Engineer: What is the target?

Analyst: A Chitinophagaceae protein containing a co-chaperone DjlA N-terminal domain. The site is mostly helical and mixes hydrophobic and charged side chains.

Engineer: The target sequence is: MITTGITTKEEAICHLFLHCCYKDGDFKEKELDFVSGLFVALDLHATLNFKEQVVQYRNYKNLITDEHEYLTALVKQINPVHAYALYSYCAEIVLSDARLELLEEKLLQTLGGILDISTDMQQSFTALITQRKAVELEKIF

The starting 88-residue minibinder, our first template, is: SRRLKRAMQRIRRRLKRLRRAVERAERRANARRQRDLLYRAEFFSNFFFNEGTDEFDDSVFEFDEELLQIFLRLILKYIRELVEALRQ

In silico complex, binder last:
């Protein structure tokens, strides 16, 4: 229902990443730094007006009452060929400060289920990303 | 708000000049990096203007000063890195 204005794969990818950024209530600088690089790498900047997408997401984000239904609709629109990659980018946004809050954990668990990714594989992705962030912070292996 | 408008208009003009420099730069190993930095700076700068125009509009930040400051820091970071990349 609230996703009826999301009609393209590019829009659905954008809104999924925005949702990952907003899950803890505030944009973080590291999340935005990562996401901007990803949007450019995926050529989304060539097809989307990001200001309009942010405004649209903000208008409906508080109306999301069933996150599973919401994420299912986005994933259906994305129709991913590389589900592991999609999950890993979402996990990297969520883990940008090397912390995983309860709501972010539920987001990743729900997304992983929709993408048919095993719990063990999900834990492997998050463990790897967490270690990489720890190395970046501590400057040591 | 008027100081922010003037500051963002100056940044936008600078990005237009940097875009021309990126387009004129010789093909080199860092050409993709220059383009990526430009596009990321433009990505955040464009939030301050109406689509396809130079008409200032910061309404997306009206209740979120922290977000506005994050956008400004990222724009300036990417501009600084792009200027350095163009010198190489």

How are edits to it judged?

Analyst: Each candidate is compared with the template, the best design so far. Structures and outcomes all come from computer prediction, with nothing measured in a lab.

Engineer: What does F43Y do, in binder helix 2?

Analyst: It is predicted to be neutral, so the template stays. The ring still packs on target F39 and F50, trading target S36 for H45. There seems to be room for a hydroxyl.

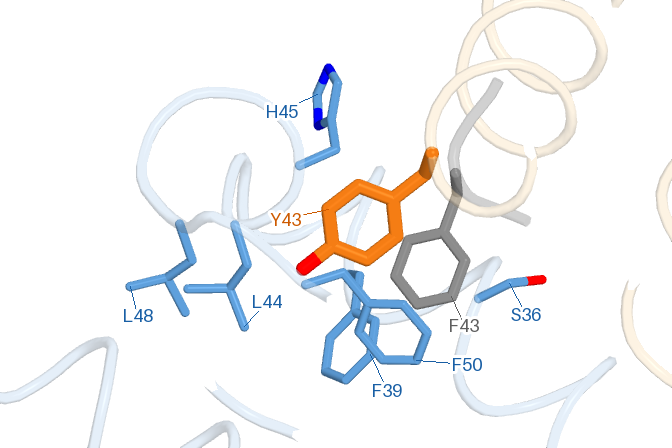
F43Y near target S36, F39, H45 and F50, with the old side chain gray, the new one orange and target residues blue. Each close-up shows one of several predicted models, with close polar atoms joined by dashes; only those that persist from model to model count as bonds in the text.

Engineer: And F47E/L67V, in helices 2 and 4?

Analyst: The modelled interface deteriorates sharply, leaving no reliable pose. Binder F47 lies against target F50, K51 and V54, and binder L67 against target F27. Burying a charge is probably costly, but the shorter valine may contribute.

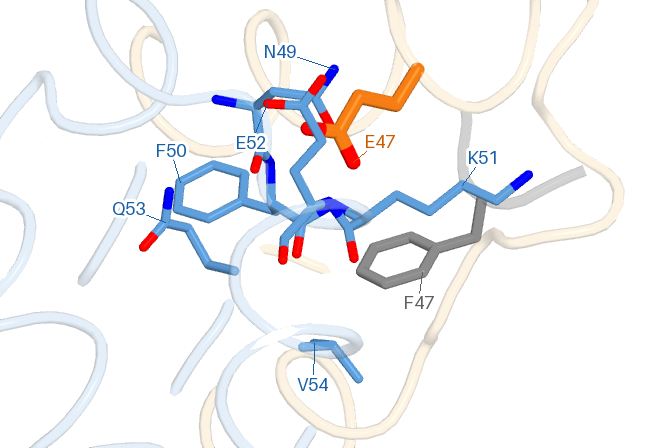
F47E, overlaid on the template's pose, near target F50, K51 and V54.

Engineer: What about F43K/V60M?

Analyst: Predicted binding is far worse, again without a dependable pose. Lysine likely suits target F39 and F50 poorly, where both aromatic rings fit. Methionine also replaces a helix 3 valine touching target K51, so the cause is unresolved.

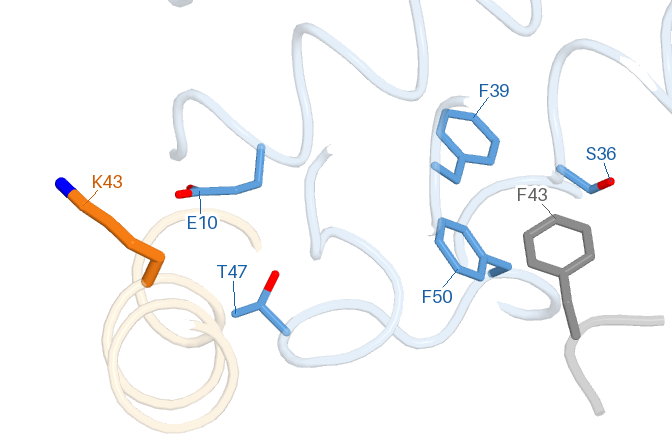
F43K, overlaid on the template's pose, near target S36, F39 and F50.

Engineer: F61Y, in helix 3?

Analyst: The modelled interface improves, and this becomes the template. Neither ring makes lasting contact with the target, so the effect looks indirect. Binder F63 now packs on target K51 and V54, and binder F43 on target H45, while binder V60 loses its contacts.

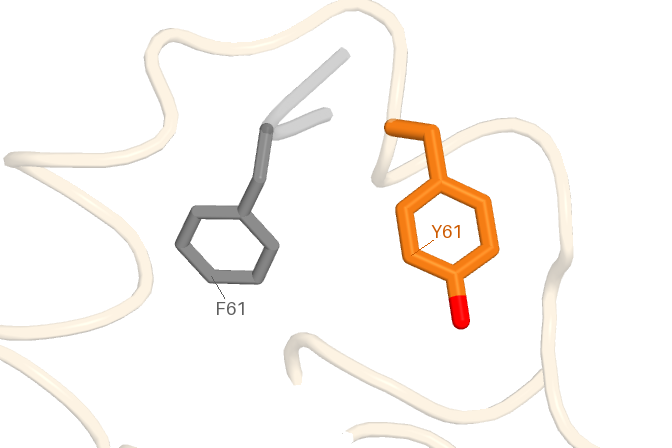
F61Y, with the old binder overlaid on the new pose and no target residue close enough to draw.

Engineer: How does K5R/L72K fare, in helices 1 and 4?

Analyst: It is predicted to be beneficial, and both edits are carried forward. Neither position engages the target before or after, so contacts don't explain the gain.

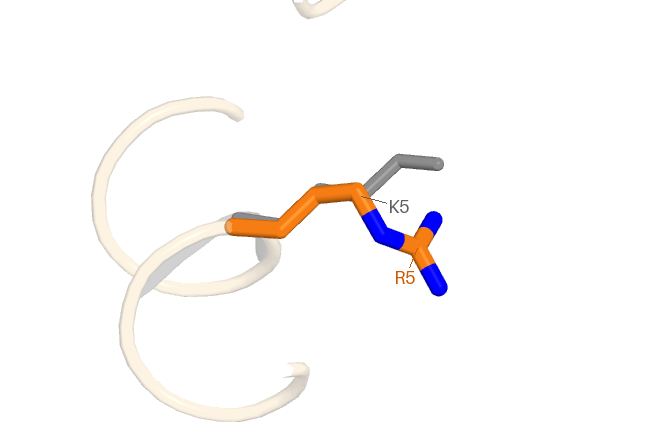
K5R, with no target residue near enough to show.

Engineer: F47Y/F71W?

Analyst: This pair is predicted to destabilize the complex greatly. Binder Y47 holds target K51 but loses target F50 and V54. In helix 4, binder W71 keeps the contact with target F50 and adds V54. The larger rings may compete for one hydrophobic patch.

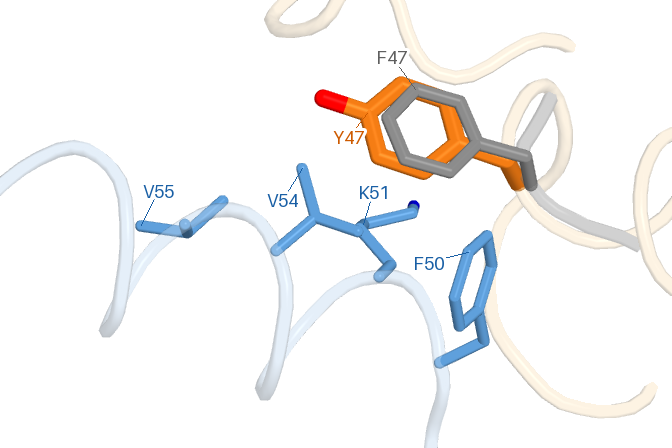
F47Y beside target F50, K51, V54 and V55.

Engineer: E62F, in helix 3?

Analyst: Predicted binding is essentially unchanged, and the edit is dropped. The glutamate only grazes target R58. The phenylalanine hydrogen-bonds to it through the backbone, which requires no particular side chain.

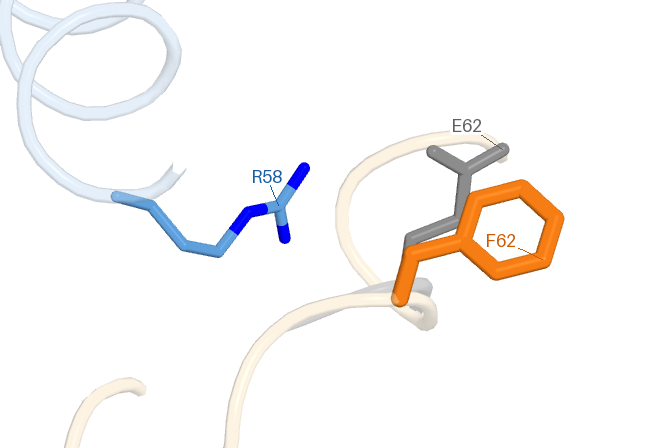
E62F beside target R58.

Engineer: What about the loop edits E51L/D57N?

Analyst: They are predicted to impair binding. Leucine cannot make binder E51's hydrogen bond to target N49, and uncharged asparagine gives up binder D57's salt bridge to target K51. Binder F49's backbone bond to that lysine also goes. Any of these polar losses could matter.

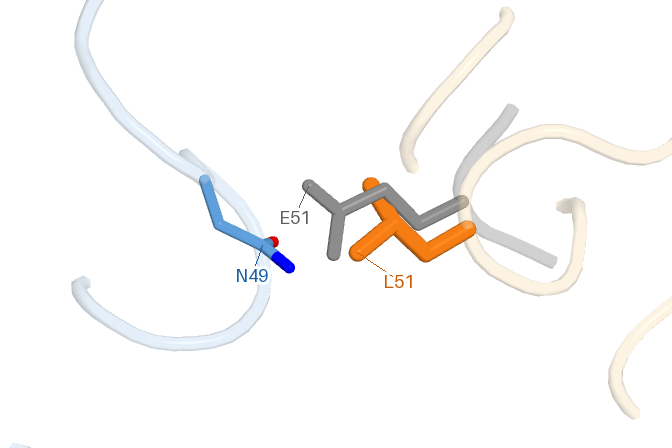
E51L beside target N49.

Engineer: And A29P/F71L?

Analyst: The candidate is predicted to bind better and becomes the template. Binder position 29, in a loop, stays clear of the target. Binder L71 leaves target F50 and just brushes L32, while binder Y78 gains packing on target S36. A smaller side chain may let helix 4 settle, or proline may stiffen the loop.

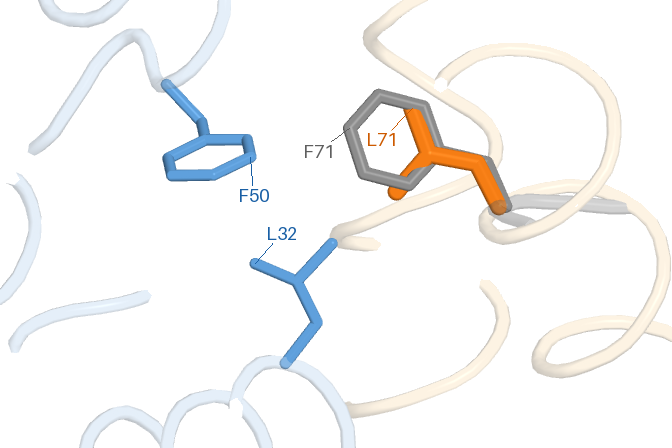
F71L near target L32 and F50.

Engineer: R40K/F47I, both in helix 2?

Analyst: Together they are predicted to be neutral, so the template stands. Binder R40 has a salt bridge to target D33 and hydrogen bonds to target S36 and the D33 backbone. Lysine keeps only packing on target S36 and V40. Isoleucine still covers target F50 and K51 but misses V54. New packing by binder D36 and F43 may compensate.

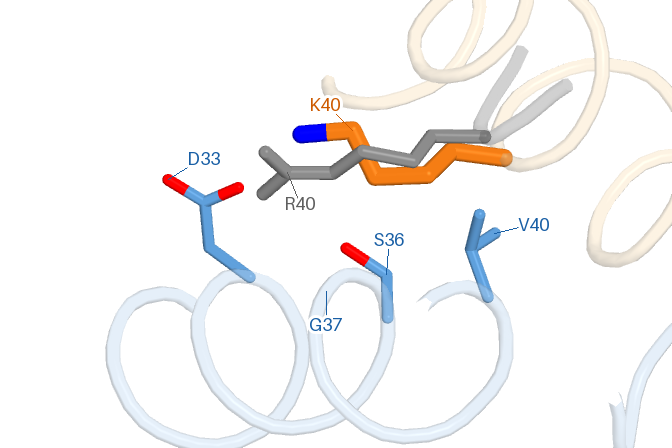
R40K near target D33, S36, G37 and V40.

Engineer: R40M alone?

Analyst: The modelled interface deteriorates severely. Methionine packs on target S36 and V40 but makes none of arginine's polar bonds, and binder F44 loses target L32. Lysine lacks those bonds too, so the trouble may be a nonpolar side chain beside target D33 and S36.

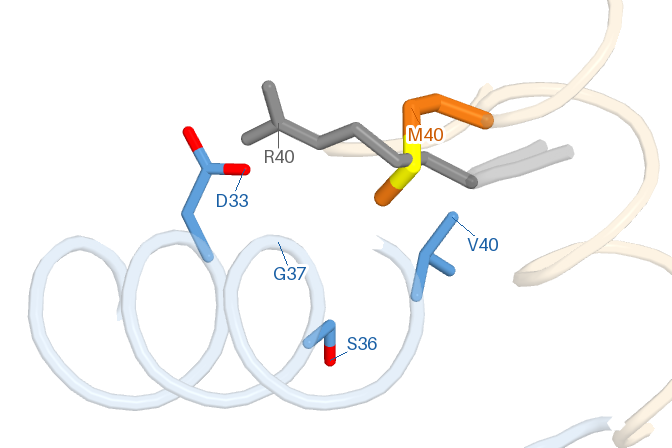
R40M near target D33, S36, G37 and V40.

Engineer: F49L/L71K?

Analyst: That is predicted to be strongly deleterious. Binder L49 retains the loop's backbone bond to target K51. Binder K71 skims target Y22 and F50, and binder R40 loses its hydrogen bonds. A charge near those rings is a plausible cause, though the lost phenylalanine could also matter.

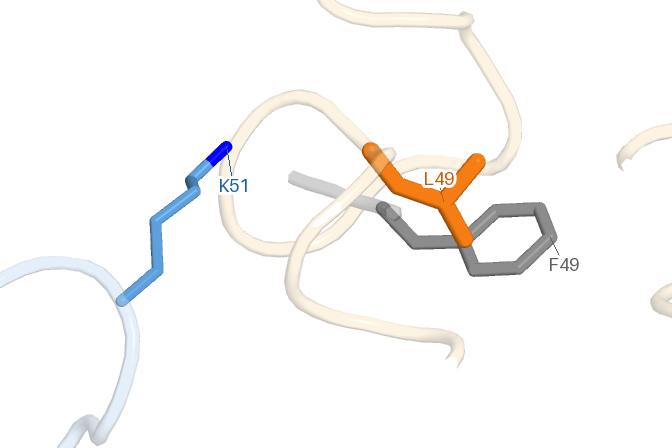
F49L beside target K51.

Engineer: Y39W/F44R, in helix 2?

Analyst: Predicted binding is much worse, and no trustworthy pose emerges. Binder Y39 rests on target V40 and H45, and binder F44 on target L32, S36 and F50. Arginine may disrupt that largely hydrophobic patch, or tryptophan may be too bulky.

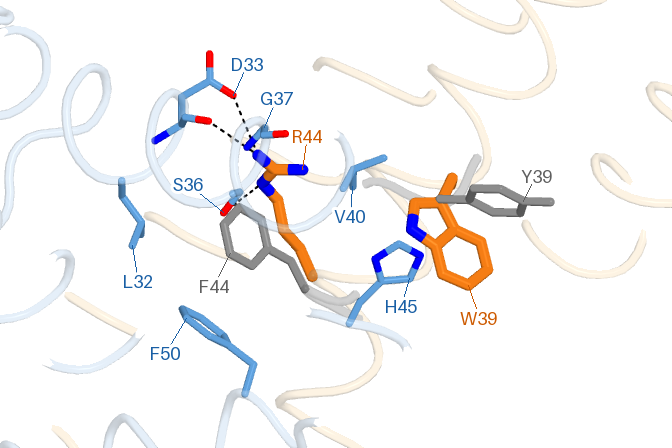
Y39W/F44R near target L32, S36, V40, H45 and F50.

Engineer: What does R40Q do?

Analyst: It is predicted to be neutral and isn't kept. Glutamine loses the bonds to target D33 but preserves the hydrogen bond to target S36 and packing on S36, G37 and V40. Taken with lysine and methionine, this suggests polarity matters more here than a salt bridge.

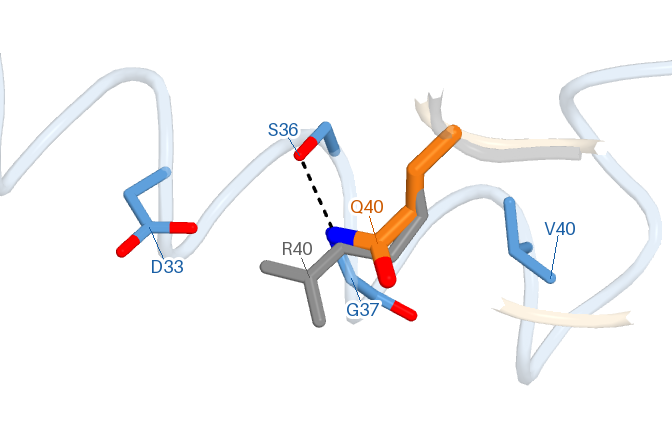
R40Q near target D33, S36, G37 and V40.

Engineer: I70V/L74H, in helix 4?

Analyst: The complex is predicted to be heavily destabilized. Binder V70 still touches target E29. Binder H74 keeps leucine's packing on target E29, L32 and D33, adding a hydrogen bond to the E29 backbone. However, binder R40 loses its hydrogen bonds, and binder Y78 its packing on target D33. The edits may displace their neighbours.

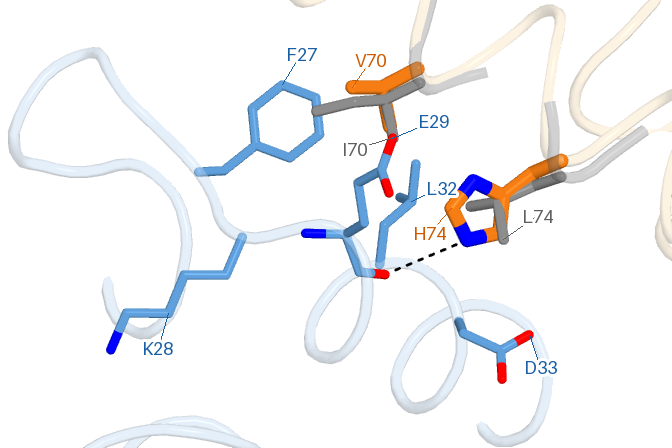
I70V/L74H near target F27, E29, L32 and D33.

Engineer: And F47L/F63R?

Analyst: This candidate is predicted to bind worse. Binder L47 keeps packing on target F50 and K51 but loses V54 and the backbone bond to K51. Binder F63, in a loop, spans target K51, V54, V55 and R58, whereas arginine finds no stable contact, perhaps repelled by the positive charges. The similar F47I was tolerated in another pair, which points tentatively to F63R.

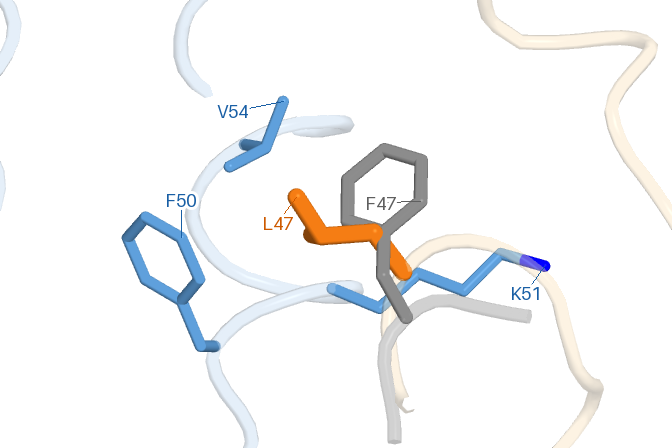
F47L near target F50, K51 and V54.

Engineer: Which design is best overall?

Analyst: The one carrying K5R/A29P/F61Y/F71L/L72K. It is predicted to bind far better than the start, with a confidently modelled interface. Its sequence is: SRRLRRAMQRIRRRLKRLRRAVERAERRPNARRQRDLLYRAEFFSNFFFNEGTDEFDDSVYEFDEELLQILKRLILKYIRELVEALRQ

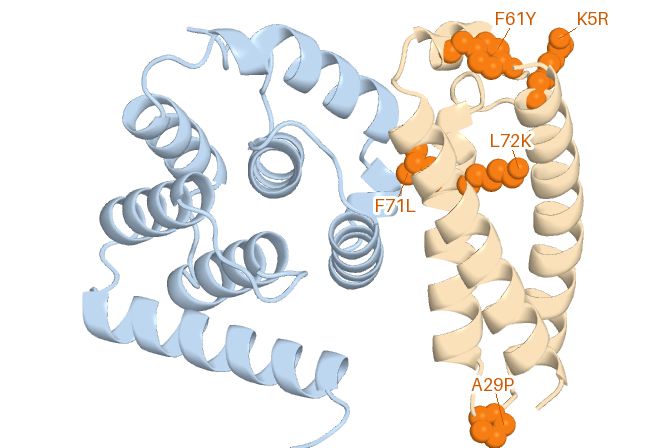
The final complex, with the target pale blue, the binder pale orange and side chains that differ from the start as orange spheres.

Engineer: So what does this target want from a binder?

Analyst: The predictions favor hydrophobic cover for target L32, F39, V40, F50 and V54, supplied by binder Y39, F43, F44, F47, F63 and L74. Binder position 43 accepts tyrosine, and position 40 prefers a long polar side chain. Around that core, the best design pairs binder D57 with target K51, binder R73 with target E29, and binder K77 and Y78 with target D33, although those helix 4 residues are untested.

The predictions argue against methionine at binder position 40, charges at 43, 44, 47, 63 or 71, larger rings at 47 and 71, V70 with H74, and removing both loop acids at 51 and 57. Apart from the methionine, those warnings come from paired edits, so individual blame is uncertain. The gains all include edits away from direct contact, so the binder's supporting structure deserves attention too.